Researcher: How does a binder satisfy a site where charged side chains, exposed backbone and greasy aromatic rings sit close together? That is the problem posed by the 2,3-diphosphoglycerate-dependent phosphoglycerate mutase from Clostridia.

The target sequence is: MLIYVLRHGITQWNKLKKVQGAMDIPLAPEGIELAKRTGEALKDVPFDICFTSPLARARQTAHYVLGNRQIPVIEDKRIQEIDFGVLEGSRFKDEQGKIISHEMEIFFEEPQKLERPQNGENISDILKRTREFWVEKTTDPALADKTILVSSHGCAVRALLQNVYQDPEHFWHGCVPPNCSINLLEVKDGKARFLEEDKVYSEI

The starting 76-residue minibinder is: MYIELFSDATRERAKKALNDPEFAEFYAEFVKEFEEKGLEDLPPEKLKYKLRYDFMKFLRKNPEIQQKFGFYDDVS

Predicted structure:
Amino acid sequence: MLIYVLRHGITQWNKLKKVQGAMDIPLAPEGIELAKRTGEALKDVPFDICFTSPLARARQTAHYVLGNRQIPVIEDKRIQEIDFGVLEGSRFKDEQGKIISHEMEIFFEEPQKLERPQNGENISDILKRTREFWVEKTTDPALADKTILVSSHGCAVRALLQNVYQDPEHFWHGCVPPNCSINLLEVKDGKARFLEEDKVYSEI
Amino acid sequence: MYIELFSDATRERAKKALNDPEFAEFYAEFVKEFEEKGLEDLPPEKLKYKLRYDFMKFLRKNPEIQQKFGFYDDVS
Repeated sequence: MLIYVLRHGITQWNKLKKVQGAMDIPLAPEGIELAKRTGEALKDVPFDICFTSPLARARQTAHYVLGNRQIPVIEDKRIQEIDFGVLEGSRFKDEQGKIISHEMEIFFEEPQKLERPQNGENISDILKRTREFWVEKTTDPALADKTILVSSHGCAVRALLQNVYQDPEHFWHGCVPPNCSINLLEVKDGKARFLEEDKVYSEI
Repeated sequence: MYIELFSDATRERAKKALNDPEFAEFYAEFVKEFEEKGLEDLPPEKLKYKLRYDFMKFLRKNPEIQQKFGFYDDVS
């Protein structure tokens, strides 16, 4: 089993430094362009099936990466971004790039200490649902020899990849995955390994 | 030093940034601070993950450098 774990392209809320979780923000024009270029770089990859977050930015990114491929594209809420609840849409950085939100400082520095925002999720919530997705897909006999695209989000990708890192002390393993980045995994005999980590195929 | 332990995107961006004297001096300071922690005896995987964590923490203390050389954190 080969799994290409994709983070969506750039959105206006990424550019505006707004907290973006469950809000259904679509790709910016640059994000569409980046997704198309990523798709060109991956044109020879024989994808059999795609699982995507239901959020527009993830679905759009998958669409442009897959191009003219005629494969199943299946929505799965378990790979949707962390829900920031009442924090959604708040600006978290100033003009100099300094983090100005106490909650977002915790999210980046010590994410597992972030208290669940009202109507939102904490790290344990997203780890639970992404692990359920991971276990179901990686143990499904119908997928065992497949090449799979997973279209997801920054925090959701890191949560999903905890099943490969197995390092509870370090959630982020570097920065948030770049827009349109790929983490390429091989899963064999119930064991997963990285073939690529945060690979970017094009820049804008 | 250590640059090969970063993930692909971070490694490539750091290699490019090292051509600028301002980033080269910044990175040298990071390496000095990291080595002063005396972590040479850690298993390779633990060293790698600690390095990646500490580098991003060091960047966040210097948001102008982070922004100038494109080491973005965002929320998605």

Modeller: Every structure and binding effect here is computed, not measured.

Researcher: The first step is D74N, in the binder's tail. Does it retain, exceed or fall short of the starting binding?

Modeller: It is predicted to retain it. A salt bridge to target R7 gives way to hydrogen bonds with target R7 and N179, which may compensate. The starting design remains the parent sequence, the best so far, on which each step builds.

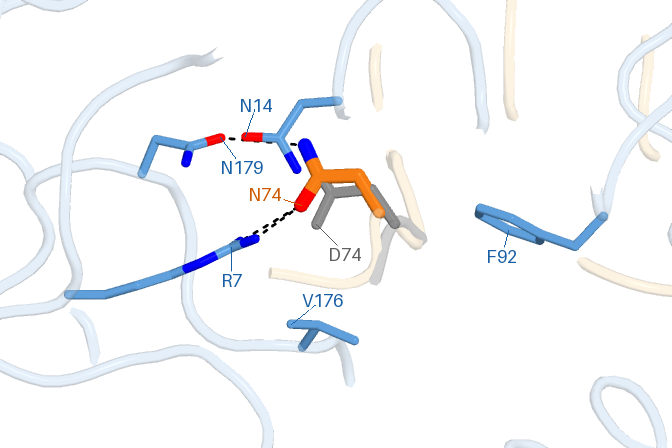
D74N near target R7, N14 and N179, with the old side chain gray, the new one orange and target residues blue. These views use one predicted model apiece and draw its polar contacts as dashes; the text goes by what most predictions agree on, which may be fewer bonds.

Researcher: How would you describe the impact of K50R, in helix 3?

Modeller: Negative, most likely. Either side chain only grazes target H170. Binder S7 loses a hydrogen bond to target D198, but nothing local explains the decline.

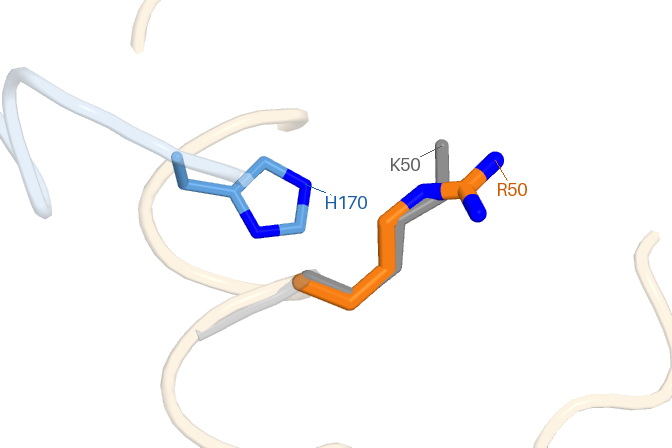
K50R beside target H170.

Researcher: Could Y53H, in the same helix, weaken the interaction?

Modeller: Unlikely; it is predicted to strengthen it, and joins the parent sequence. Histidine still rests against target H170 but loses tyrosine's hydrogen bond to the target E109 backbone, so the contacts leave the gain unexplained.

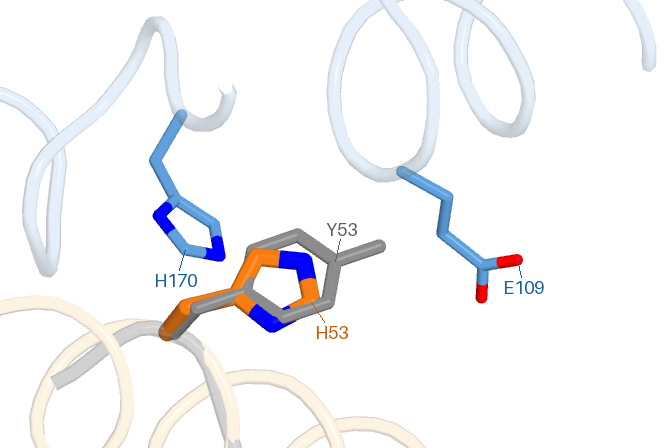
Y53H with target E109 and H170.

Researcher: Does a variant with Y49R in helix 3 and S76F at the tail's tip bind less well?

Modeller: Yes, less well, as modelled. R49 keeps tyrosine's packing and adds a salt bridge to target E197. F76 reaches target M104, F107 and F108 but gives up serine's hydrogen bonds to target R7, H8 and G154. That polar loss may dominate, though neither mutation is isolated.

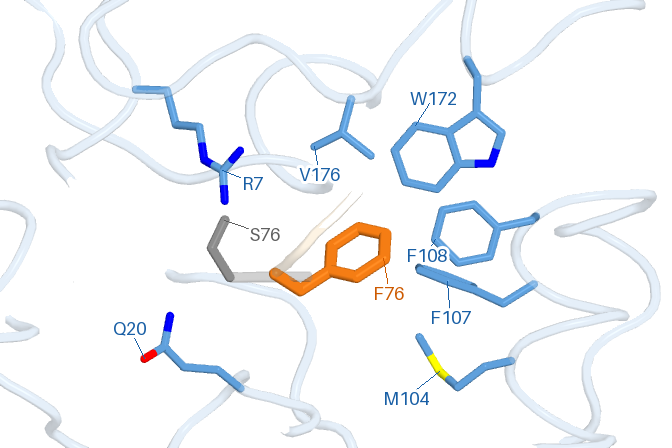
S76F among target R7, Q20, M104, F107 and F108.

Researcher: Does E25A, in helix 2, enhance binding?

Modeller: No, predicted binding is essentially unaltered. Neither residue has a lasting contact with the target, and E25 stays.

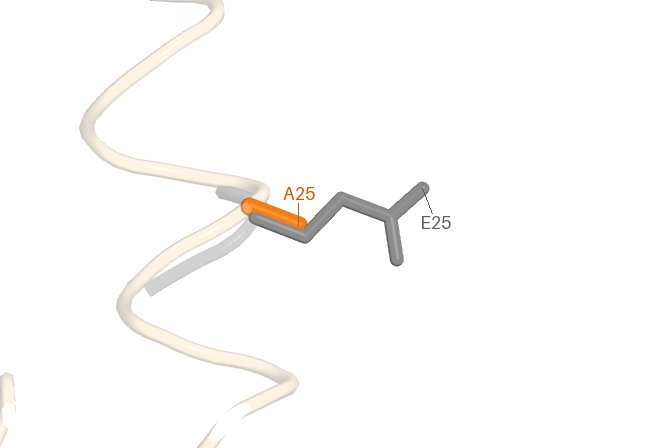
E25A, with no target residue near enough to draw.

Researcher: With E64S in helix 4 and V75K in the tail, what happens to binding?

Modeller: Predicted binding drops sharply, and the variant cannot be placed reliably. E64 only brushes target Q96, whereas V75 nestles among target F84, F92, M104, F107 and F108. Burying a charge there is a plausible cause, though the mutations come together.

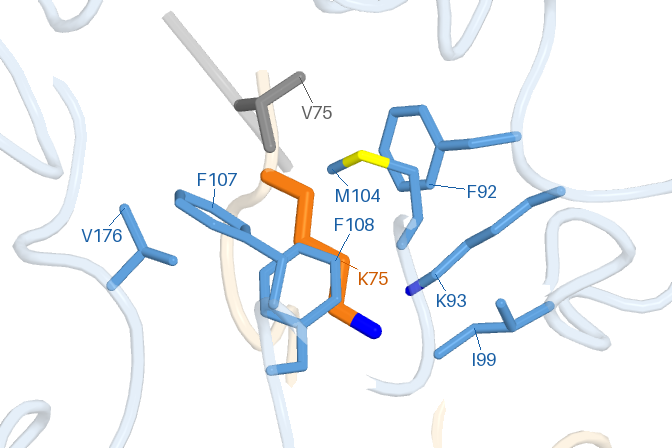
V75K laid onto the earlier design's pose, near target F92, M104, F107 and F108.

Researcher: Does Y72A, also in the tail, match, exceed or fall short of the parent sequence?

Modeller: It falls short in the prediction. Tyrosine skims target K17 and C175, alanine only C175. Binder S76 loses backbone hydrogen bonds to target Q20, R57 and H153, so the ring may help position the tail.

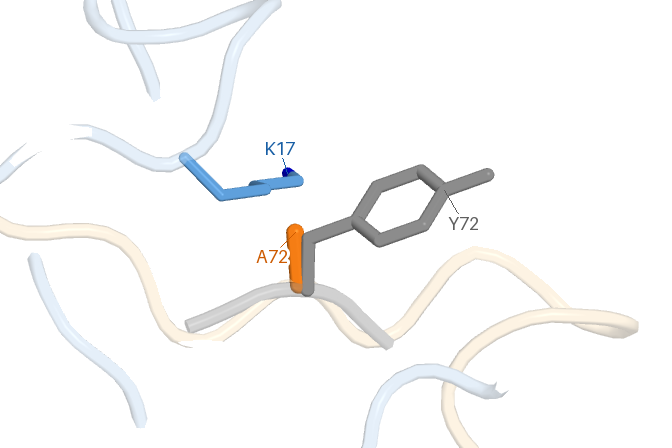
Y72A beside target K17.

Researcher: What is the impact of S7M, in the loop before helix 1?

Modeller: Strongly negative, most likely. Serine lies against target E197 and D198; methionine keeps D198 but trades E197 for target C175 and P178. Binder S76 also loses a backbone hydrogen bond to target H8. A small polar residue may fit this loop better.

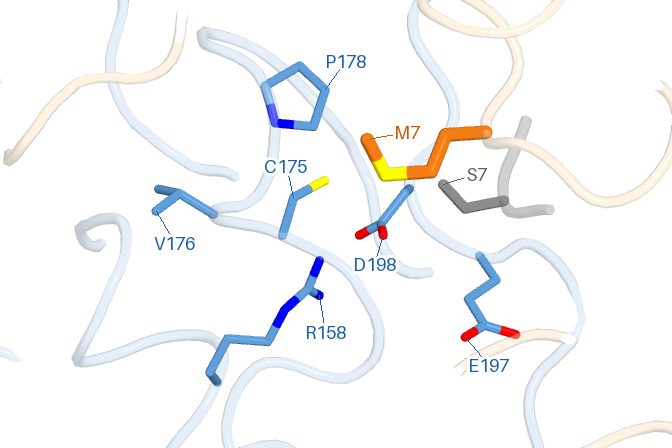
S7M among target C175, P178, E197 and D198.

Researcher: Could V75Y weaken the interaction?

Modeller: Yes, weaker binding is expected. Tyrosine still meets target F92, F107 and F108, but loses target F84, M104 and the backbone hydrogen bond to target N14. This hydrophobic pocket seems to prefer something compact and nonpolar.

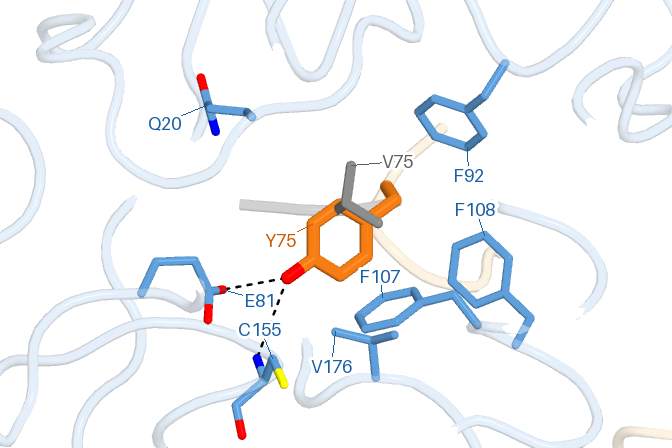
V75Y among target F92, F107, F108 and V176.

Researcher: Does pairing K46E, in helix 3, with D74N leave the design binding less well?

Modeller: Yes, far less well, by prediction. Position 46 loses a glancing contact with target E169, while N74 swaps the salt bridge with target R7 for hydrogen bonds. D74N alone is about neutral in the starting design, so suspicion falls on E46, perhaps repelled by target D167 and E169.

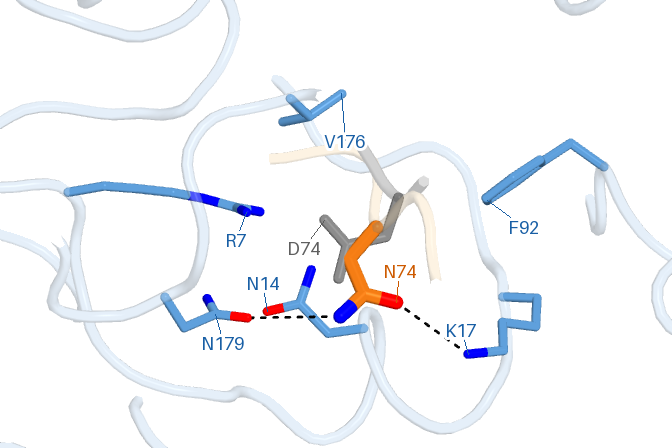
D74N with target R7, N14, K17 and N179.

Researcher: Do R52I, in helix 3, and S76I together enhance binding?

Modeller: No, they reduce computed binding, and the binder shifts. I52 lacks arginine's salt bridge to target E197. I76 exchanges much of serine's hydrogen bonding for packing against target F84 and F107, among others. Either polar loss could be responsible.

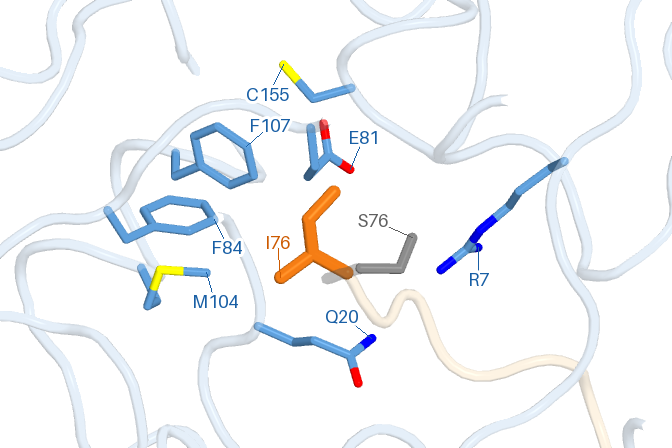
S76I among target Q20, E81, F84 and F107.

Researcher: Suppose P63D goes into helix 4. What happens?

Modeller: Modelled binding decreases greatly. Proline sits against target G97 and K98, while aspartate keeps only K98, without a salt bridge. Binder S76 also loses backbone hydrogen bonds. Proline's shape may matter more here than an opposite charge.

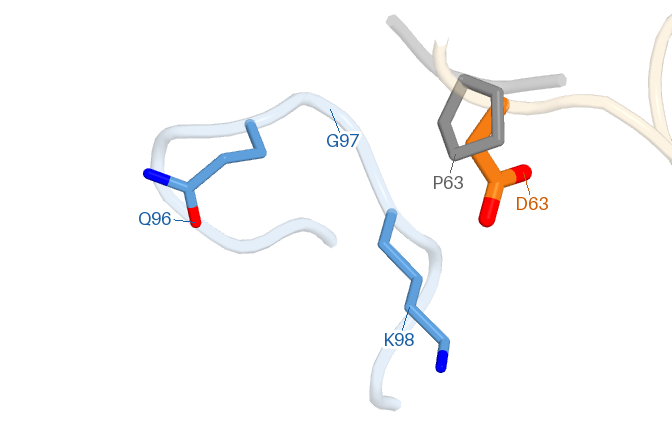
P63D beside target Q96, G97 and K98.

Researcher: How does M56F in helix 3, with F69Y in helix 4, compare with the parent sequence?

Modeller: It exceeds it in predicted binding, and both mutations carry forward. Like methionine, F56 covers target G174 and C175, while position 69 has no persistent contact either way. A flat ring may suit the exposed glycine backbone, but the credit cannot be divided. Binder S76 loses its backbone hydrogen bond with target Q20.

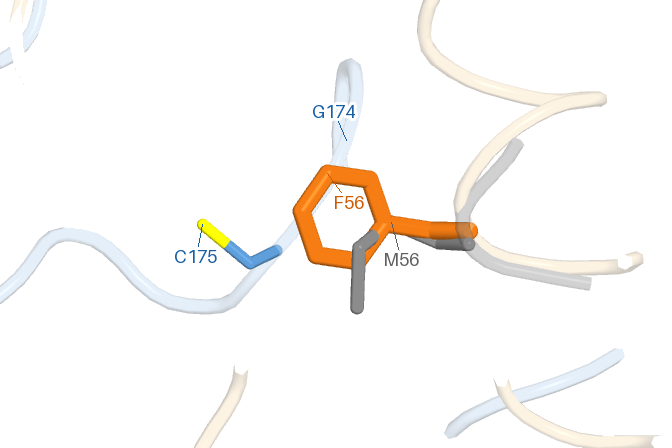
M56F against target G174 and C175.

Researcher: How would you describe the effect of R52E?

Modeller: Very negative, most likely. The salt bridge to target E197 and packing against target H173 disappear, and binder S7 and D8 also lose contacts with E197. As with isoleucine, the missing positive charge probably matters, and glutamate may add repulsion.

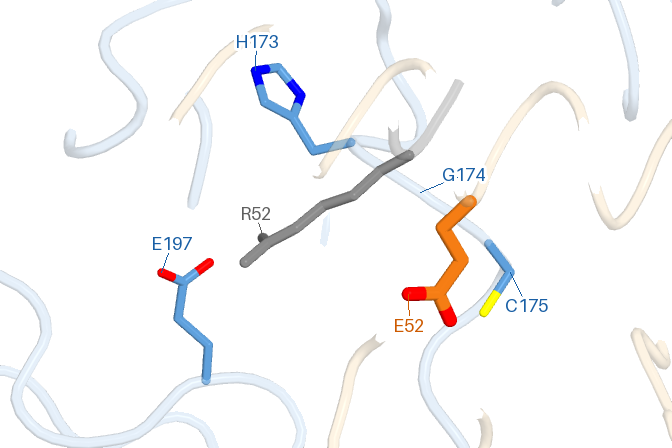
R52E with target H173, G174, C175 and E197.

Researcher: Could S7I with S76A weaken the interaction?

Modeller: Yes, the prediction is much weaker binding. I7 leaves target E197 and D198, and binder D8 loses its backbone pairing with E197. A76 makes backbone hydrogen bonds to target R7, H8, Q20 and E81, where serine has no stable hold in this parent's model. The S7M result points toward bulk at position 7, without proving it.

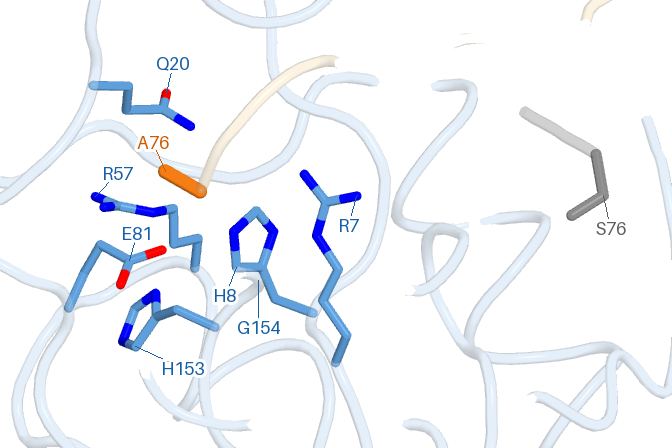
S76A, with the old binder laid onto the new pose, near target R7, H8, Q20 and E81.

Researcher: Does the D8N variant, altered in helix 1, bind less well?

Modeller: No, about as well, as computed. Asparagine loses the salt bridge to target K199 but removes a like charge near target E196, and the backbone bond to target E197 persists. The effects may cancel; D8 stays.

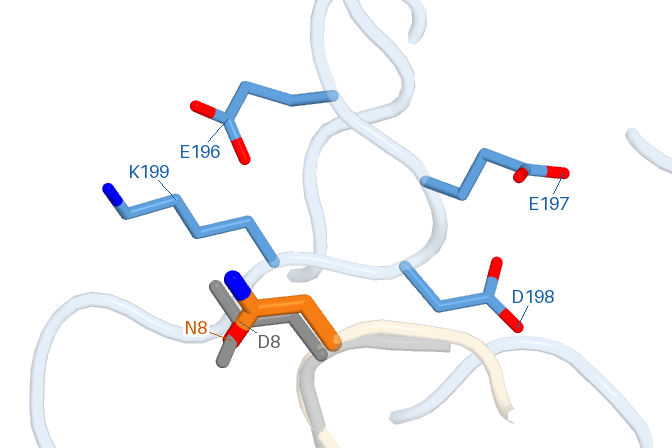
D8N alongside target E196, E197, D198 and K199.

Researcher: Does F56L, with Q66N in helix 4, enhance binding?

Modeller: No, it greatly reduces predicted binding. Leucine keeps target G174 but loses C175, and position 66 loses a faint contact with target K93. Poorer coverage by L56 is plausible, but not isolated.

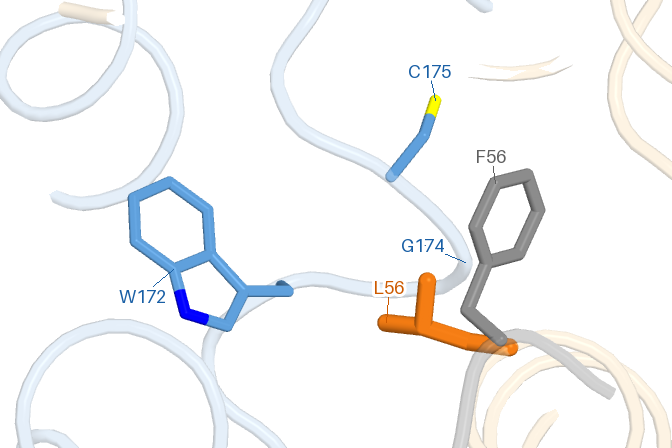
F56L near target W172, G174 and C175.

Researcher: What happens to binding with Y49S?

Modeller: Predicted binding increases, and the mutation is kept. Tyrosine lies against target Y165, D167 and H173; serine hydrogen-bonds to D167. Binder E45 gains contact with target Q166, so the smaller residue may let helix 3 settle closer.

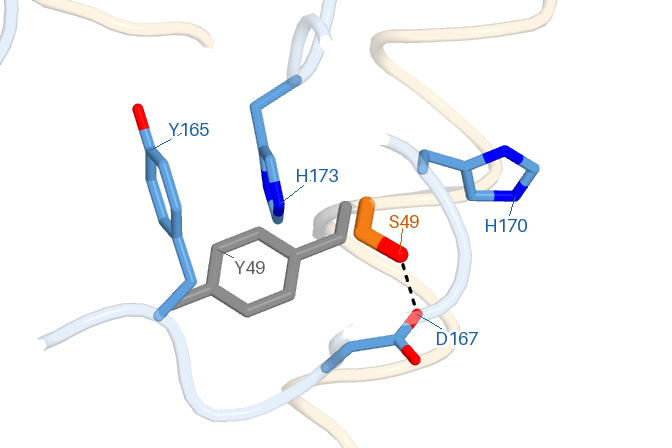
Y49S with target Y165, D167, H170 and H173.

Researcher: Which design comes out best overall?

Modeller: The one carrying Y49S, Y53H, M56F and F69Y, predicted to bind far better than the start: MYIELFSDATRERAKKALNDPEFAEFYAEFVKEFEEKGLEDLPPEKLKSKLRHDFFKFLRKNPEIQQKYGFYDDVS

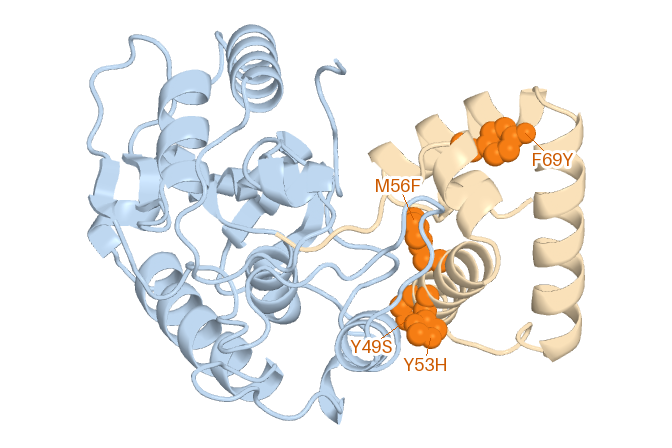
The final complex, with the target pale blue, the binder pale orange and side chains that differ from the start as orange spheres.

Researcher: So what does this target want from a binder?

Modeller: Along helix 3, the predictions favor a small hydrogen-bond donor at 49 for target D167, a positive charge at 52 for target E197, histidine at 53 beside target H170, and probably an aromatic ring at 56 over target G174 and C175. In the best design, binder K46 and R60 also form salt bridges with target D167 and E109.

Elsewhere they favor a small serine at 7, beside the backbone pairing with target E197 and D198, and proline at 63. The tail does best with tyrosine at 72, compact valine at 75 among the target's phenylalanines, and probably serine at 76 for the polar pocket. Positions 8 and 74 tolerate asparagine.

The predictions argue against bulk at 7, tyrosine at 75 and acids at 52 or 63. Less certainly, since the evidence comes from paired mutations, they disfavor an acid at 46, leucine at 56, lysine at 75 and large hydrophobic residues at 76.